Designing a minibinder for a Henriciella YbjN domain-containing protein

The target is a YbjN domain-containing protein from Henriciella, possibly a single domain of it.

Target sequence: MRTIAALIIAASAAMTAMAEPITLREAMQEFRNRGAGQVEGVLLHGVPVIKGTIEEQAFTASMFQCDVPDYACRVVIARSCVDMMSIGAAEALQLANTYNLQIEPRGYALVSRASSGSASLCVQSRYDLGGDSVFDMSETFEWRETVTEFDEFINQARRSAVARNLLTN

Starting binder sequence: MKIKKEKKILKKKNGKTLYLEISDDSISIGLKDGDKEEVFELSPKSSKQEIKDQILFFEIELEF

Co-folded model of the target and the binder:
Amino acid sequence: MRTIAALIIAASAAMTAMAEPITLREAMQEFRNRGAGQVEGVLLHGVPVIKGTIEEQAFTASMFQCDVPDYACRVVIARSCVDMMSIGAAEALQLANTYNLQIEPRGYALVSRASSGSASLCVQSRYDLGGDSVFDMSETFEWRETVTEFDEFINQARRSAVARNLLTN
Amino acid sequence: MKIKKEKKILKKKNGKTLYLEISDDSISIGLKDGDKEEVFELSPKSSKQEIKDQILFFEIELEF
Repeated sequence: MRTIAALIIAASAAMTAMAEPITLREAMQEFRNRGAGQVEGVLLHGVPVIKGTIEEQAFTASMFQCDVPDYACRVVIARSCVDMMSIGAAEALQLANTYNLQIEPRGYALVSRASSGSASLCVQSRYDLGGDSVFDMSETFEWRETVTEFDEFINQARRSAVARNLLTN
Repeated sequence: MKIKKEKKILKKKNGKTLYLEISDDSISIGLKDGDKEEVFELSPKSSKQEIKDQILFFEIELEF
């Protein structure tokens, strides 16, 4: 029975020694465990990329700071974009600025646009996964909550615009 | 007074140009590839890390 205390101490040290970056497959499973649907992984230009949905809202997550050749990575950057063609890029940026000025937004909002004329309002989150523990991934990985919060923010902005139009007409 | 708009080329590779453009209204990070251009428009008070993250996406595309 005296060895039980030594085993507990050794287990704590082993947990520290097992803190390491995650692979594409491991990250995909974490997204699934956190409510993502239709999770697929690809290697795009040598970068591991995850695609999926949160309650039908599409997202991508790109993995960085990867150890070659295993592609175990320390950074995940997840992004979800909503097409904002009806309001244009300048108004989308104003919405992004409004989101970012909240006291504690769950993510970071930006606008993505292409020369083809499309513009999207996006939310993004950076997750630092390596170093001390795989446990940090499972405890701080709030992507579902971030996408949900952002979707509610956009819906409130849309409802407010409709209400103002009805009241001024 | 002159509008404070500054465009800085960060890197050129494989026929592509990665640039940063800072104004009072926004921080723009763009990748130009011939006639194609992709731009991320950021809040003017964005942190260094947020700017670096957007640059990182385009640095990967420069290699191809």

Every structure and every effect on binding described here is a computed judgment of a modelled interface, not a measurement.

1. Q: What does E41->K do on the binder's fourth strand?

A: It is strongly disfavored by the calculation. E41 makes a backbone hydrogen bond to target V111 and a salt bridge with target R113, whereas the lysine variant yields no reliable pose. Placing a positive charge beside that arginine plausibly turns attraction into repulsion. The change is dropped.

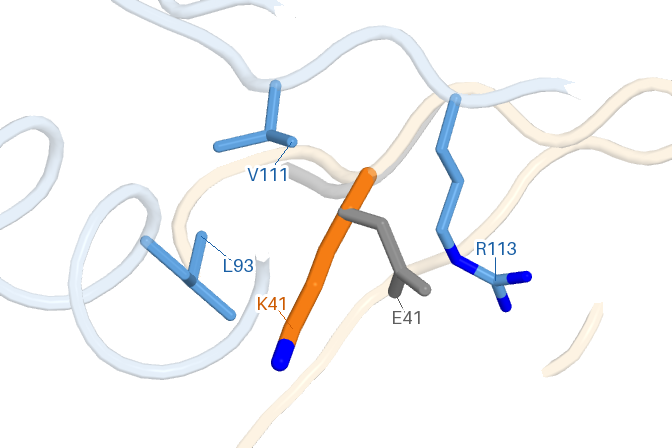
E41->K laid onto the earlier pose near target L93, V111 and R113, with the old side chain gray, the new one orange and target residues blue. Only one of the repeated predictions is pictured each time, with dashes for its possible hydrogen bonds; a bond that most other predictions lack is treated as absent in the text.

2. Q: How does F40->Y + L42->I + E50->D fare?

A: The combination is predicted to diminish binding sharply and is set aside. On the fourth strand, F40 lies against target R79, L110 and S112, while Y40 meets Y108 and L110. I42 only grazes target Y108, where leucine reaches both Y108 and L110. In the binder's helix, the shorter D50 loses the contact E50 has with Y108. Coverage of this patch thins, but no single change can be blamed.

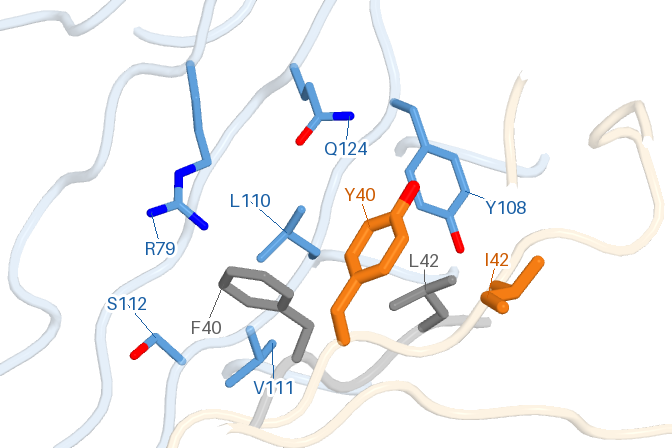
F40->Y and L42->I with target R79, Y108, L110, V111, S112 and Q124.

3. Q: What happens with S43->W + D53->N + Q54->F?

A: The calculation strongly disfavors it, and no dependable pose emerges. Loop residue S43 hydrogen-bonds to target N97 and N100. In the helix, D53 forms a salt bridge with target R126, and Q54 hydrogen-bonds to target R79 and Q124. Removing the charge and putting bulky rings at the other two sites probably disrupts these polar links. The starting design stays.

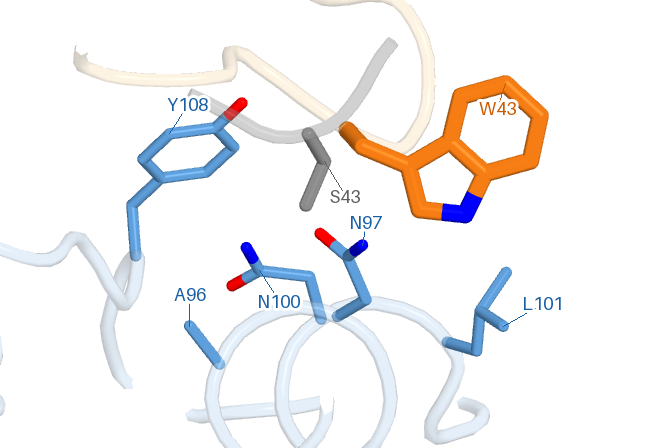
S43->W beside target A96, N97, N100, L101 and Y108.

4. Q: What about L42->I alone?

A: Predicted binding is greatly diminished, so leucine stays. L42 rests on target Y108 and L110, but isoleucine holds no lasting contact and the binder shifts. The strand's backbone pairing slips: binder E37 leaves target S115 for R113, which binder V39 releases. Binder E38 gains a salt bridge with target R79, evidently too little to compensate. Isoleucine branches closer to the backbone than leucine, so shape seems to matter here as well as hydrophobicity.

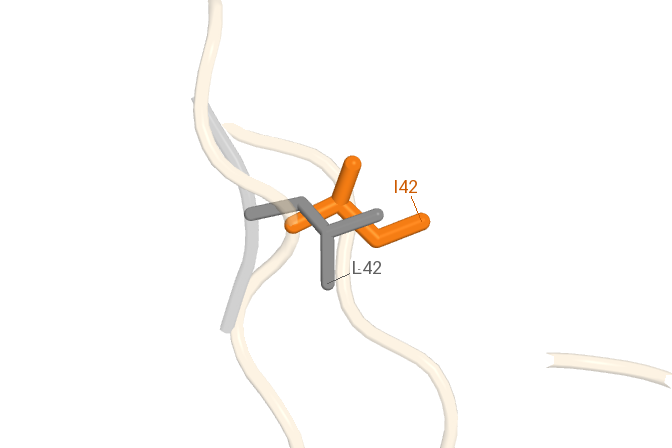
L42->I with the old binder laid onto the new pose, where no target residue is near enough to be drawn.

5. Q: What is the effect of S46->W + E50->Y + L56->H?

A: This candidate is heavily disfavored by the calculation and is discarded. In the loop, W46 spreads over target N100, Y108, A109 and L110 but gives up serine's hydrogen bond to Y108. Y50 still touches Y108, while binder L42 no longer does. Along the helix, H56 loses leucine's contact with target F64. The individual effects cannot be separated, but touching more of the target clearly does not guarantee a better prediction.

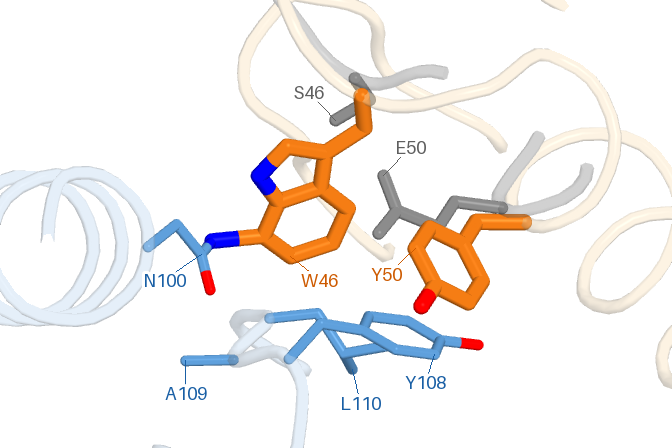
S46->W and E50->Y with target N100, Y108, A109 and L110.

6. Q: What does E41->I do?

A: It is predicted to boost binding. The salt bridge with target R113 goes, as does binder V39's side-chain contact with that arginine, but the backbone hydrogen bond to target V111 remains. Isoleucine now nestles against target L93 and V111. Covering these nonpolar side chains appears to be worth more than the charge pair, and isoleucine is also well suited to a strand. This becomes the best design so far.

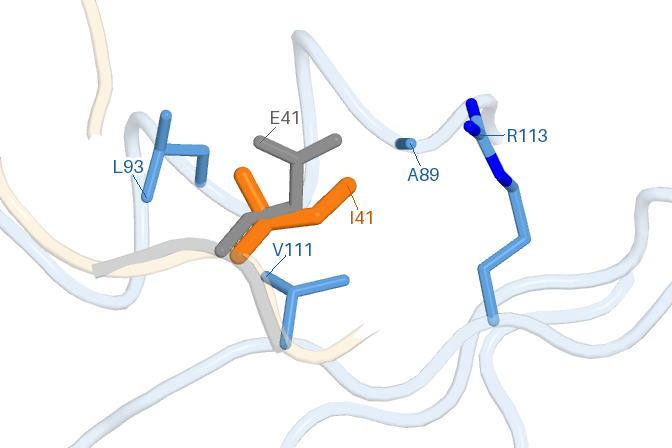
E41->I among target A89, L93, V111 and R113.

7. Q: With I41 in place, how does E50->Q fare?

A: The calculation favors it, and it is carried forward. Both glutamate and glutamine lie against target Y108 from the binder's helix, so the contacts do not explain the gain. One possibility is that a neutral amide costs less to shield from water than a charged carboxylate does.

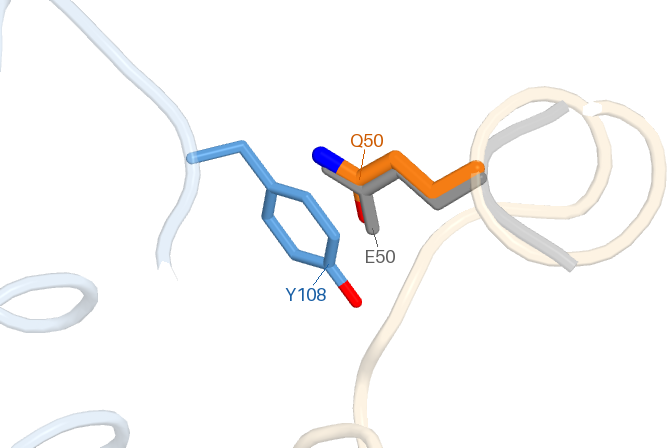
E50->Q next to target Y108.

8. Q: What follows from P44->S in the loop after the fourth strand?

A: Binding is predicted to diminish, and proline is retained. P44 only brushes target N97, and serine makes no consistent contact. More telling, neighboring binder S43 loses its hydrogen bonds to target N97 and N100. Proline's rigid ring probably holds the loop in a shape that lets S43 reach them.

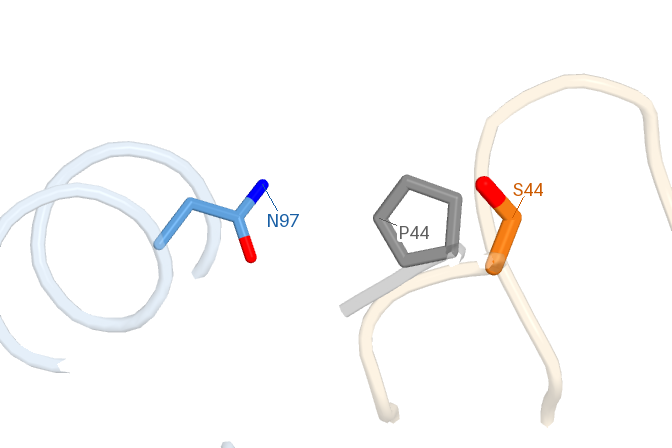
P44->S near target N97.

9. Q: How does F40->R + Q54->M + F64->K compare with the best design so far?

A: It is strongly disfavored by the calculation and is not kept. R40 touches target L110 and hydrogen-bonds to S112, but brings a positive charge close to target R79. M54 only skims target R79 and Q124, losing glutamine's hydrogen bonds. At the binder's end, K64 touches target H45 as phenylalanine does. Binder S43 also loses target N100, and binder F57 loses target F64. Repulsion and lost hydrogen bonds may both contribute.

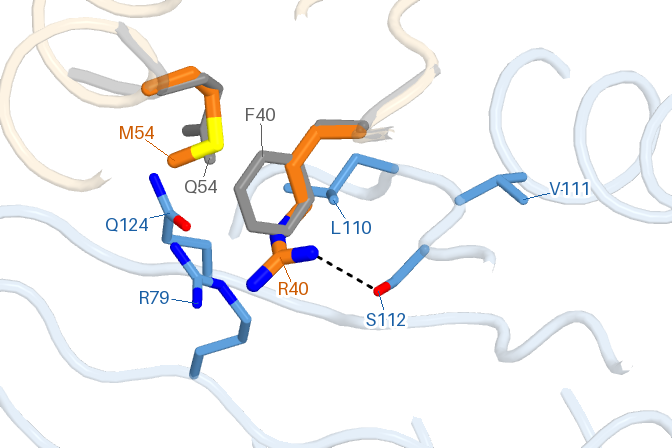
F40->R and Q54->M with target R79, L110, V111, S112 and Q124.

10. Q: What does S26->A do on the binder's third strand?

A: Predicted binding is essentially unchanged. Serine and alanine both make only glancing contact with target L93, so the hydroxyl seems to matter little at this edge of the interface. S26 stays.

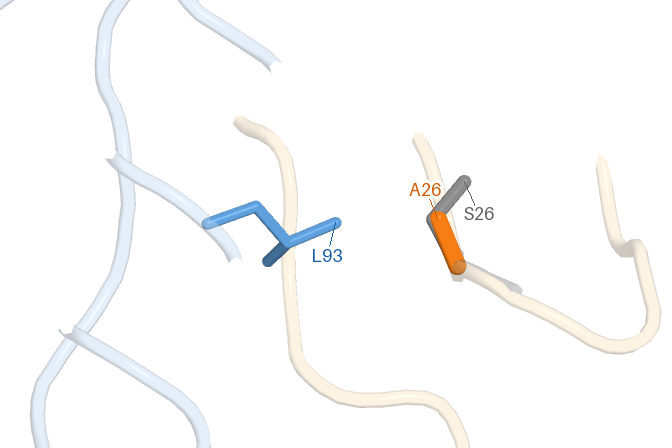
S26->A near target L93.

11. Q: What comes of K36->I + I41->L + F57->D?

A: A large drop in binding is predicted, and the binder adopts a different pose. On the strand, I36 meets target A114, where lysine just skirts S115. L41 touches target L93 and N97 but lacks the backbone bond to V111. In the helix, F57 covers target S62, F64, I77 and R79, whereas D57 hydrogen-bonds to Q124 and forms a salt bridge with R126. These new polar links apparently cannot replace the earlier fit, and none of the changes is kept.

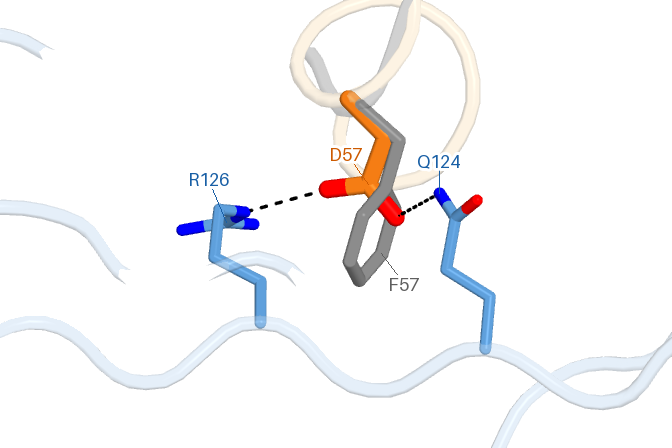
F57->D with target Q124 and R126, the old binder laid onto the new pose.

12. Q: How does Q49->Y fare in the binder's helix?

A: The calculation disfavors it by a wide margin, so glutamine remains. Q49 leans against target R126, the salt-bridge partner of binder D53. Tyrosine can often stack on arginine, yet this variant has no trustworthy pose. The rigid ring may not fit where a flexible glutamine does, though there are no new contacts to confirm this.

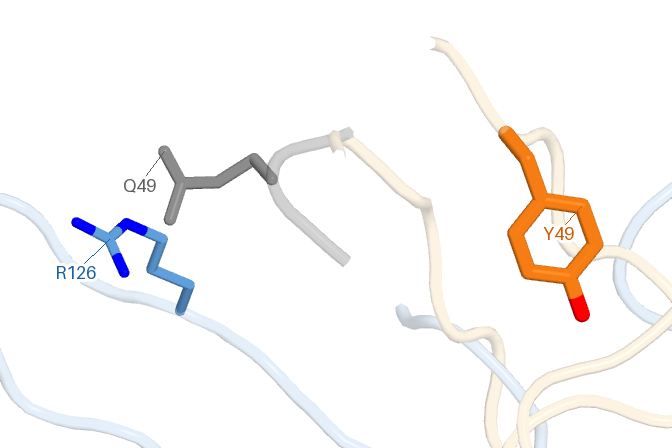
Q49->Y laid onto the earlier pose beside target R126.

13. Q: What does F40->I + F57->I + F64->E do?

A: Together these changes are predicted to boost binding, and all are carried forward. I40 keeps target L110 and S112 but leaves R79. I57 keeps target F64 while giving up S62, I77 and R79. E64 still touches target H45, now joined by binder E63. Binder L42 loses target Y108, and binder Q54 loses target L110. The mostly lost contacts do not readily explain the gain. Smaller side chains may let strand and helix settle more comfortably, but no one change can be credited.

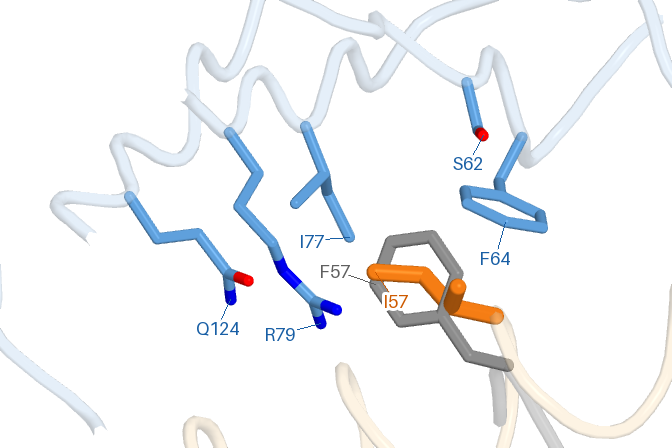
F57->I with target S62, F64, I77, R79 and Q124.

14. Q: What is the effect of L56->A?

A: The calculation neither favors nor disfavors it. Alanine still reaches target F64 from the helix, and binder D53 gains close contact with target R126. Leucine's full length therefore seems unnecessary here, but without a clear gain L56 stays.

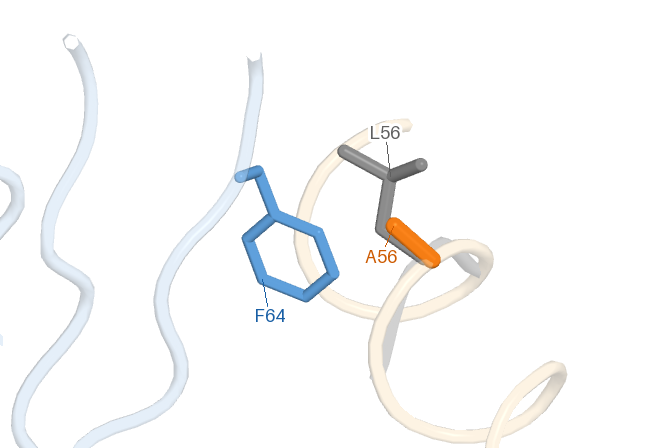
L56->A beside target F64.

15. Q: How does E38->V + I40->L + S43->N fare?

A: It is disfavored by the calculation and is left behind. V38, like glutamate, only grazes the target near R113, and L40 touches target L110 and S112 as isoleucine does. N43 hydrogen-bonds to target N97 but not N100, and binder Q54 loses its bond to target Q124. Binder I41, L42 and I57 gain contacts with target R113, Y108 and I77 respectively, but the lost hydrogen bonds may outweigh them.

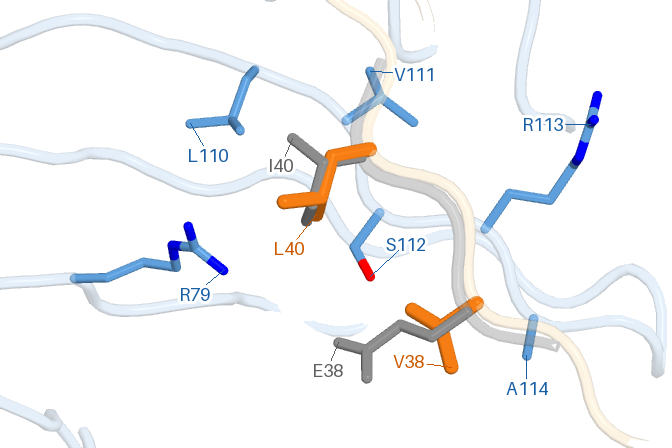
I40->L and E38->V with target R79, L110, V111, S112, R113 and A114.

16. Q: What happens with L42->Q?

A: It is predicted to diminish binding greatly, and leucine is kept. L42 sits against target L110, while the polar glutamine only brushes N100. The pose shifts: binder E37 and V39 lose their backbone pairing with target S115 and R113, despite a new hydrogen bond from binder Q54 to target Y108. Since isoleucine also displaces the binder, leucine's particular nonpolar shape probably keeps the strand aligned.

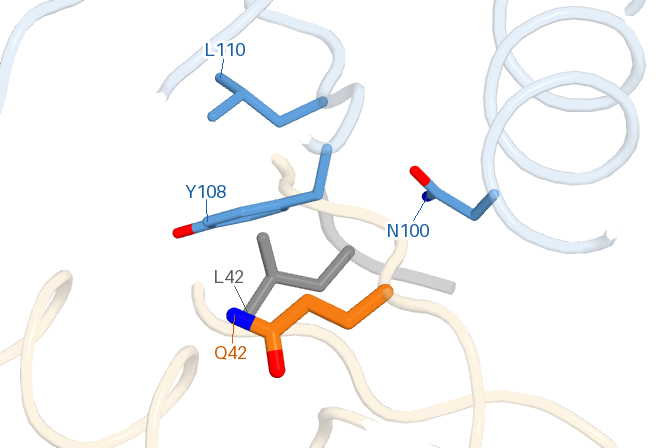
L42->Q near target N100, Y108 and L110.

The best design overall is candidate 13, which carries F40->I + E41->I + E50->Q + F57->I + F64->E. Its modelled interface is confident, and the calculation strongly favors it over the start.

Final binder sequence: MKIKKEKKILKKKNGKTLYLEISDDSISIGLKDGDKEEVIILSPKSSKQQIKDQILIFEIELEE

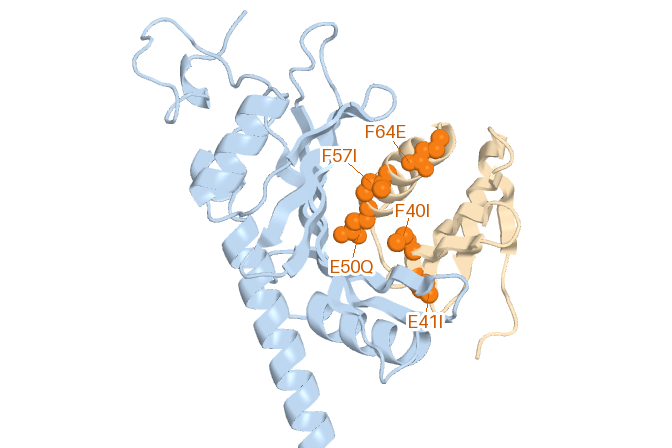
The final complex, with the target pale blue, the binder pale orange and side chains that differ from the start as orange spheres.

Against this target, the predictions favor a strand whose backbone at binder positions 37, 39 and 41 pairs with target S115, R113 and V111. Nonpolar side chains support it: isoleucine at 41 against target L93 and V111, and leucine at 42 and isoleucine at 40 against target L110. In the following loop, they favor serine at 43 for target N97 and N100, proline at 44, and serine at 46 for target Y108.

The favored helix is polar at one end, with Q50 hydrogen-bonding to target Y108, Q49 and D53 meeting target R126, and Q54 bonding to target R79 and Q124. Farther along, nonpolar residues at binder positions 56, 57 and 60 cover target F64, with I60 also reaching target L44 and V47, and the terminal glutamates touch target H45. Alanine is tolerated at 26 and 56.

The predictions argue against lysine at 41, isoleucine or glutamine at 42, serine at 44 and tyrosine at 49. Less certainly, because the evidence comes from combined changes, they also discourage a positive charge at 40, aspartate at 57, and bulky replacements for the hydrogen-bonding residues at 43, 46 and 54.